Designing a minibinder for a Puccinia triticina DUF4939 domain-containing protein

Target sequence: MVAPAVVPIVPGQPQNAPQVPDDAMAKGPKIVLPDKYDGTRGPKAEVYVTQIGLYVLSNPQMFPDDRSNIIFSISYLTGQASKWAQPFTTKLFAGQPVLYLKFATAFQMMYYDTKRKSRAEKAL

Starting binder: DNIGREIFEIILYMQEFIRRHRGGDSDDDIRDFKRYMRRMLRRLLRRASSRNREILEQLLEILDNI

In silico complex, binder last:
Amino acid sequence: MVAPAVVPIVPGQPQNAPQVPDDAMAKGPKIVLPDKYDGTRGPKAEVYVTQIGLYVLSNPQMFPDDRSNIIFSISYLTGQASKWAQPFTTKLFAGQPVLYLKFATAFQMMYYDTKRKSRAEKAL
Amino acid sequence: DNIGREIFEIILYMQEFIRRHRGGDSDDDIRDFKRYMRRMLRRLLRRASSRNREILEQLLEILDNI
Repeated sequence: MVAPAVVPIVPGQPQNAPQVPDDAMAKGPKIVLPDKYDGTRGPKAEVYVTQIGLYVLSNPQMFPDDRSNIIFSISYLTGQASKWAQPFTTKLFAGQPVLYLKFATAFQMMYYDTKRKSRAEKAL
Repeated sequence: DNIGREIFEIILYMQEFIRRHRGGDSDDDIRDFKRYMRRMLRRLLRRASSRNREILEQLLEILDNI
């Protein structure tokens, strides 16, 4: 019989527990980082906002304020979406208050698929 | 399905609730919030495509852990 010298390593070492996120978070949502978003309107924009939201909701200690939420959100923007976000980046660096609701609402208005309405109008 | 805006609103509501209530709000407030959000999420589940269904189930799981 082999002595279980590995026991302190394998099962829940509170301070030296395997730092695998799913041990302590088995009941909760898993930590899944968002994909980068480049400005493609429609479903990908909705996926982006959802991925940001799920991550923030799963890690509330990391996001104590709107500012941290917005910085995180912008860090996943690329291409035209990153350029679109520059006014918010400017406000952040200037120390001006920015609300996540304002950022997210502006994003939704720009990138969620309002083209279904415009496409119908164009088809007329 | 066209529930993306409703999912967006739910995400915002949950984020705001968690931020405002980190300081140990009453169990009644948390229970009322969870009950309200769960009802909205279940209603959306009946309308959801497979992708949005997966998202809504993840939100329900997060809600249960609040």

All structures and outcomes here are computed rather than measured, with the effect of each change inferred from a predicted interface.

Step 1. What do I7M, F8W, I18F and R22Q do together in the binder's first helix?

Result: Predicted binding is far weaker than for the starting design, our reference, and the binder cannot be placed reliably. Originally, F8 nestles among target V49, A104, Q108 and Y112, R22 hydrogen-bonds to the target's P60 backbone, and I7 and I18 only graze the surface. Tryptophan may be too bulky, but no change is isolated.

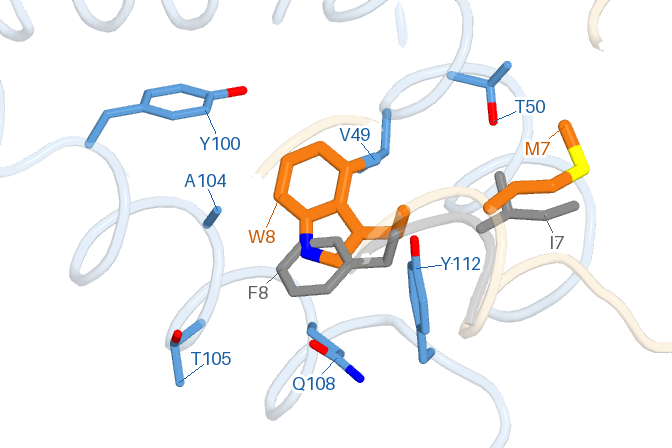
F8W and I7M near target V49, T50, A104, Q108 and Y112, with old side chains gray, new ones orange and target residues blue. In every panel, a dashed line is a polar contact in that particular model; the text follows the consensus of the predictions, so the two can differ.

Step 2. How does R51F fare in the binder's third helix?

Result: It is predicted to bind far more weakly. Arginine rests against target V47, while phenylalanine reaches both V47 and T50. That extra contact does not explain the loss.

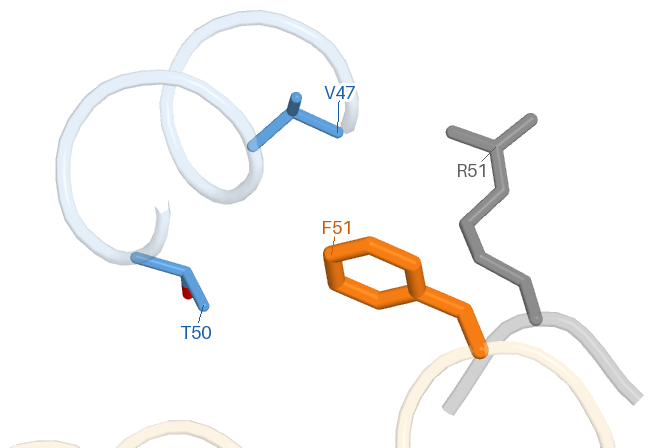
R51F beside target V47 and T50.

Step 3. What about M14P, R22H, Q58N and L59Y?

Result: Predicted binding is much weaker, with no dependable placement. In the reference, binder M14 lies against target L57, and binder Q58 and L59 against target L54. Proline disrupts helices, making M14P a plausible but unproven cause.

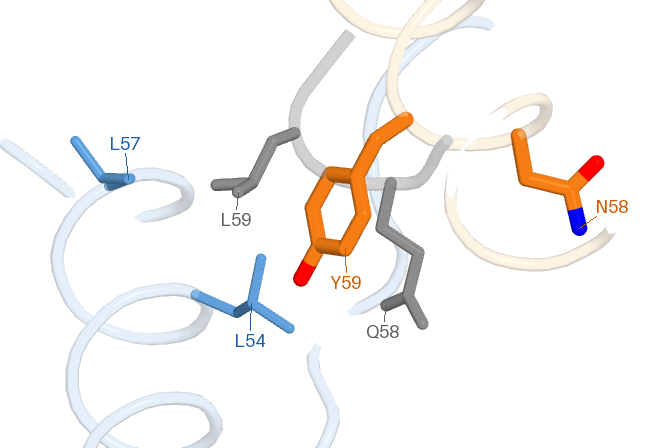
L59Y and Q58N laid onto the reference pose, near target L54 and L57.

Step 4. What happens with I55V, in the third helix?

Result: Predicted binding is about the same, and the reference stays. Both side chains touch target T50, so isoleucine's extra carbon seems dispensable.

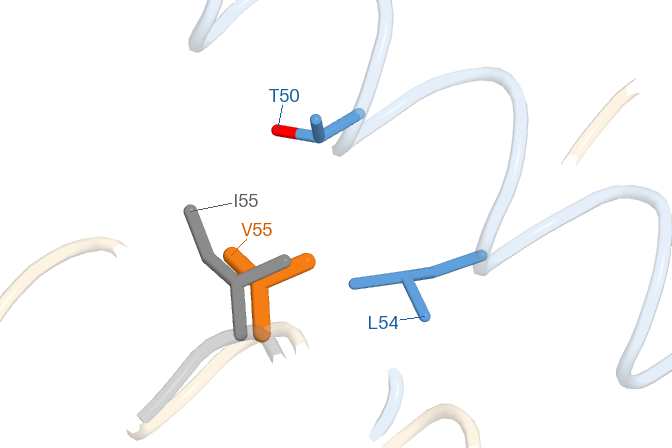
I55V near target T50 and L54.

Step 5. How do R19A, R22G, Q58K and I62M combine?

Result: The modelled binding is far weaker, and the binder's position is uncertain. Alanine cannot make R19's salt bridge to target D66, and glycine removes the side chain that bonds to the target's P60 backbone. I62's fit against target P29 and L57 may also suffer.

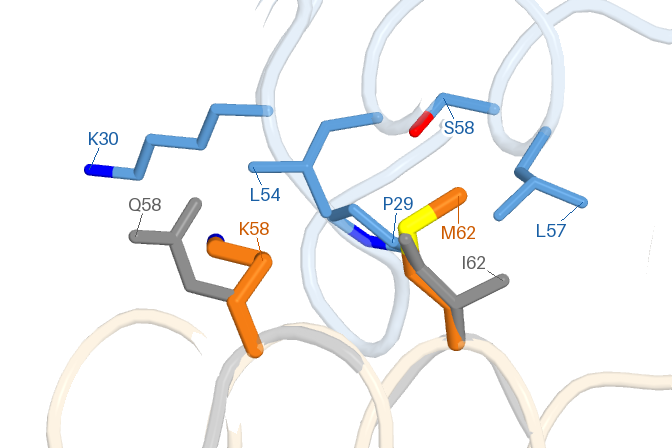
I62M and Q58K laid onto the reference pose, near target P29, L54 and L57.

Step 6. What follows from I7F, I18K, R22H and E61D?

Result: Predicted binding is again far weaker, without a trustworthy pose. I18K puts a charge where the reference brushes target L57 and P60, and E61D shortens a side chain resting on target G28. These effects cannot be separated from the other two changes.

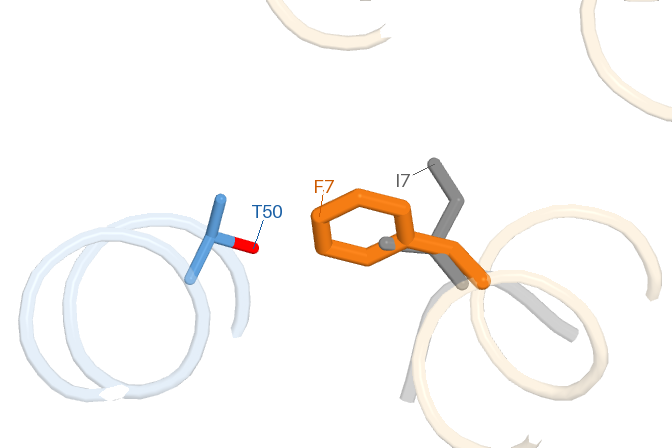
I7F laid onto the reference pose, beside target T50.

Step 7. What do Q15H, R19K, R22D and L59M bring?

Result: Much weaker binding is predicted, and no convincing arrangement emerges. Binder Q15 normally touches target V56 and L57 and hydrogen-bonds to N69. R22D adds a negative charge near the target's acidic D65 and D66, which could contribute.

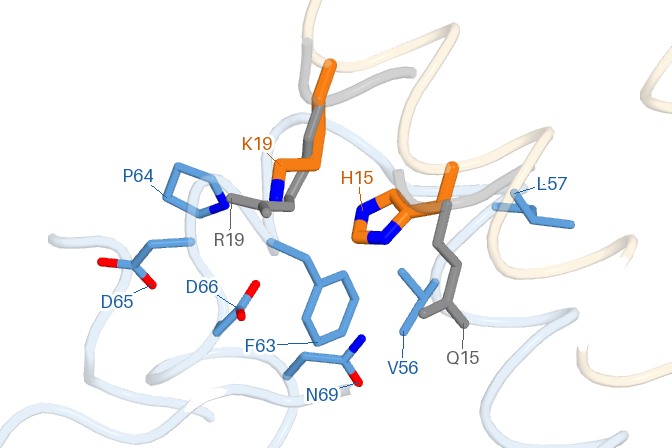
Q15H and R19K near target V56, L57, D65, D66 and N69.

Step 8. How does the set R5L, I11V, R22T and I55M perform?

Result: Predicted binding is far weaker. The binder shifts, with position 11 trading target T50 for L57 while keeping G53, and T22 finding no lasting partner. Binder L5 gains a firmer hold on target Q108, and M55 extends from target T50 to V47 and L54, evidently without compensating.

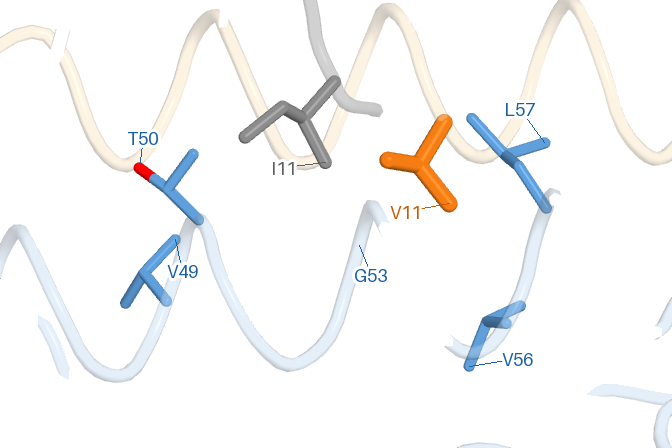
I11V near target T50, G53 and L57.

Step 9. What does L59A do alone, in the third helix?

Result: It makes predicted binding far weaker. Leucine sits against target L54, which alanine hardly reaches. This hydrophobic pairing appears important, though leucine may also support the binder's own fold.

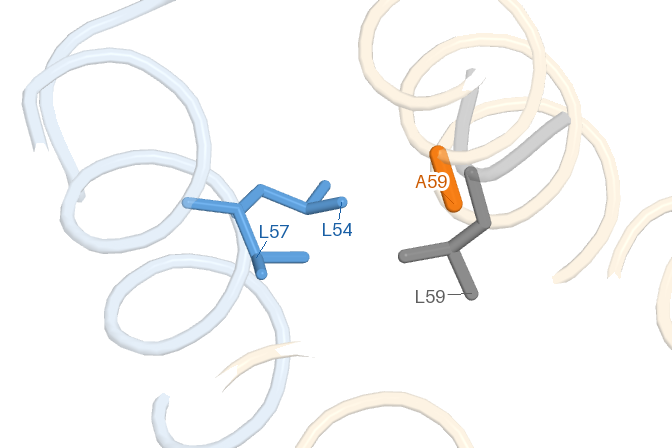
L59A near target L54 and L57.

Step 10. And F8V alone, in the first helix?

Result: Predicted binding is weaker. Valine keeps target V49 but loses A104, Q108 and Y112, suggesting that the site needs a larger side chain to span it.

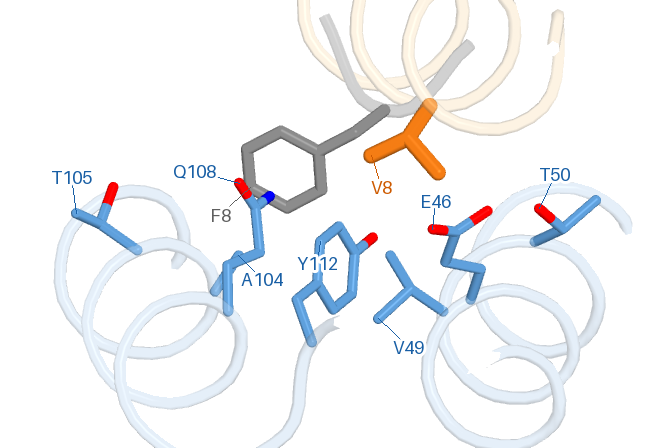
F8V near target V49, A104, Q108 and Y112.

Step 11. What is the effect of Q15Y, further along that helix?

Result: Predicted binding is stronger, and this design becomes the reference. Glutamine touches target V56 and L57 and hydrogen-bonds to N69. Tyrosine lies against target V56, D66 and Y100 and hydrogen-bonds to D66. A ring tipped with a hydroxyl seems to suit this partly greasy, partly polar site.

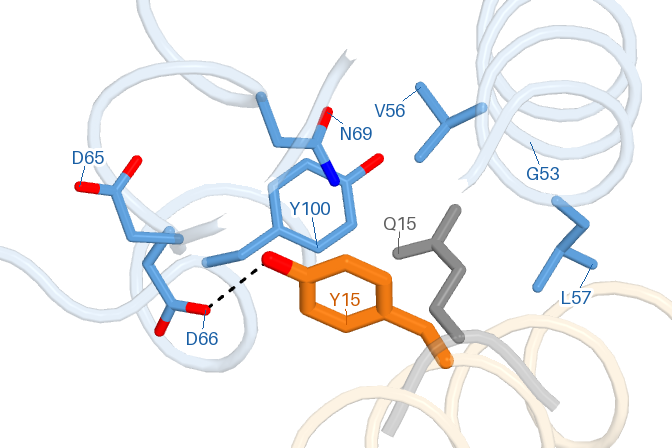
Q15Y among target V56, L57, D66, N69 and Y100.

Step 12. With Y15 in place, what do G23R, D25A, R51F and I55A do?

Result: Stronger binding is predicted, and all four changes carry into the new reference. Binder positions 23 and 25 make no lasting target contact before or after. R51 has none in the previous reference either, but F51 lies across target V47, T50 and Q51, while A55 largely gives up isoleucine's contact with T50. The binder shifts, and its R19 gains a hydrogen bond to the target's P64 backbone.

R51F alone was predicted to be very damaging in step 2, so its effect appears to depend on context. The smaller A55 may make room for the ring, but no variant tests that separately.

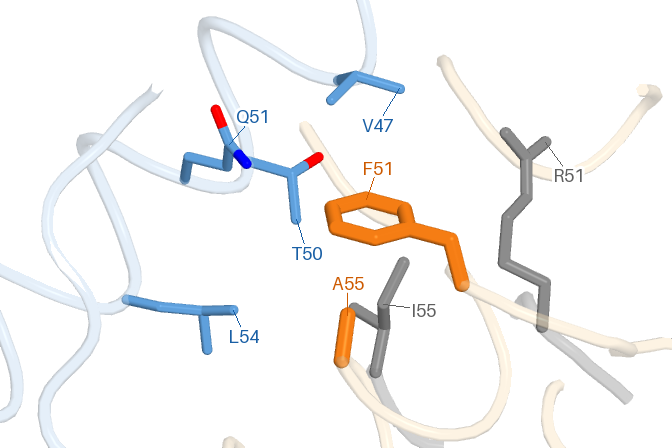
R51F and I55A near target V47, T50, Q51 and L54.

Step 13. What happens at that same position with F51Y?

Result: Predicted binding is essentially unchanged, so F51 stays. Tyrosine keeps target V47 and T50 but loses Q51, and its hydroxyl brings no apparent benefit.

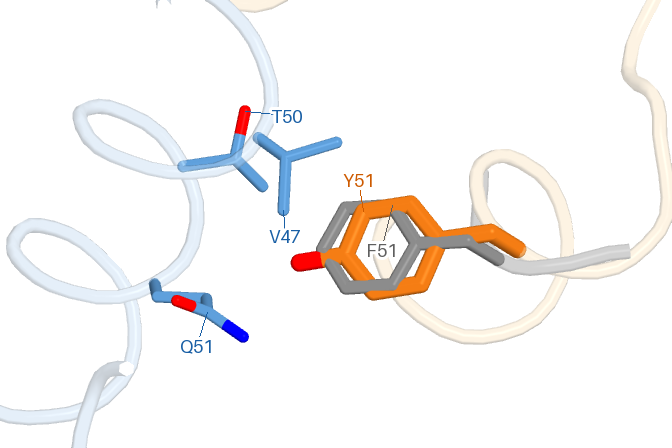
F51Y beside target V47, T50 and Q51.

Step 14. How do I7F, F8Y, Y15W and Q58M fare together?

Result: This variant's predicted binding is far weaker. Binder Y8 keeps phenylalanine's partners and adds a hydrogen bond to the target's A104 backbone, while M58 stays on target L54. W15 spreads to target F63 and D65 but loses L57 and the hydrogen bond to D66. As F7 settles on target T50, binder I11 and F51 lose it, so the larger rings may be displacing useful contacts.

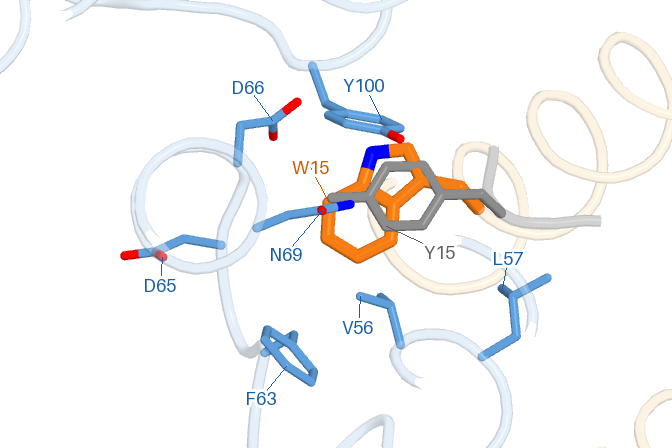
Y15W among target V56, L57, F63, D65, D66, N69 and Y100.

Step 15. What about G4I, Y15H, R19H and E61H?

Result: Predicted binding is weaker. The binder moves, and its I4 reaches target E46, F107 and Y111, where glycine made little contact. H61 loses glutamate's faint touch on the target. H15 and H19 both hydrogen-bond to the target's F63 backbone, but Y15's hydrogen bond and R19's salt bridge to D66 are gone, which may outweigh the gains.

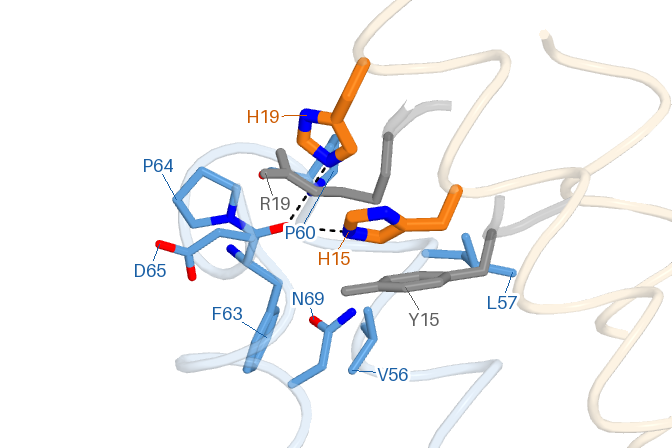
Y15H and R19H near target L57, P60, F63, P64 and D65.

Step 16. What comes of G4W, M14W, Y15S and E61N?

Result: Far weaker binding is predicted, with no reliable placement. Serine is too small to cover Y15's site around target V56, D66 and Y100, and tryptophan could crowd M14's spot on target L57. The individual effects remain unresolved.

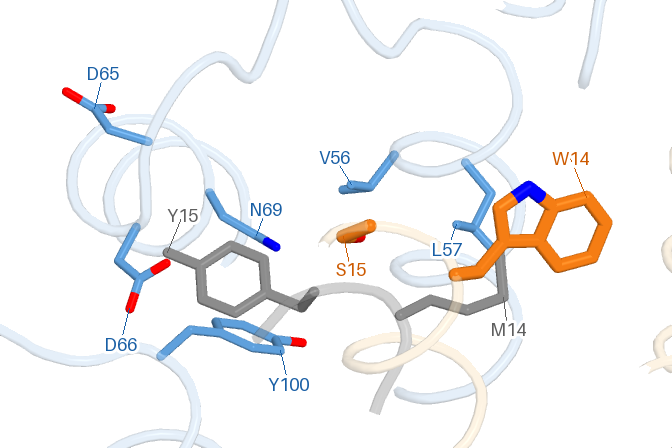
Y15S and M14W near target V56, L57, D66 and Y100.

The best design is the one from step 12, carrying Q15Y, G23R, D25A, R51F and I55A. Its interface is modelled with confidence, and its predicted binding is far stronger than the starting design's.

Final binder: DNIGREIFEIILYMYEFIRRHRRGASDDDIRDFKRYMRRMLRRLLRRASSFNREALEQLLEILDNI

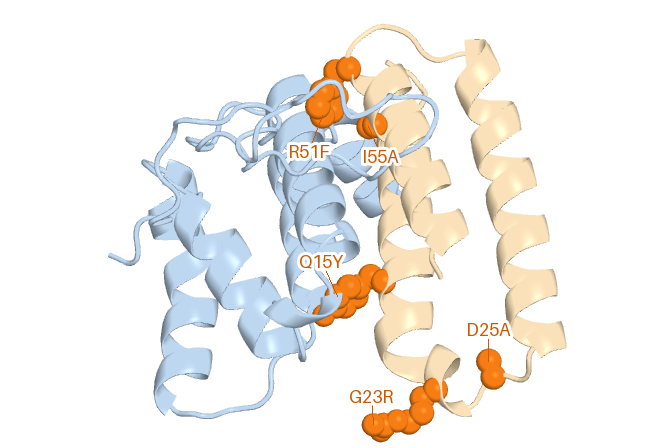
The final complex, with the target pale blue, the binder pale orange and side chains that differ from the start as orange spheres.

For this target, the predictions favor a largely hydrophobic face across the binder's first and third helices. Single changes give the clearest evidence: phenylalanine at 8 to span target V49, A104, Q108 and Y112, tyrosine at 15 to cover V56 and Y100 and hydrogen-bond to D66, and leucine at 59 against L54. Binder I11, L12, M14 and I62 fill in around target T50, G53, Y100 and L57. Phenylalanine or tyrosine suits binder position 51, over target V47 and T50, in the final setting with alanine at 55.

Near target D66, the modelled interface favors positive charge, with salt bridges from binder R19 and R20. Binder E16 puts a like charge nearby, and replacing it is untested.

The predictions argue against shrinking binder positions 8 or 59, adding several bulky rings to the first helix at once, and giving up the bonds to target D66. Every variant that replaces binder R22 has far weaker predicted binding, but each carries other changes, so its own role remains open.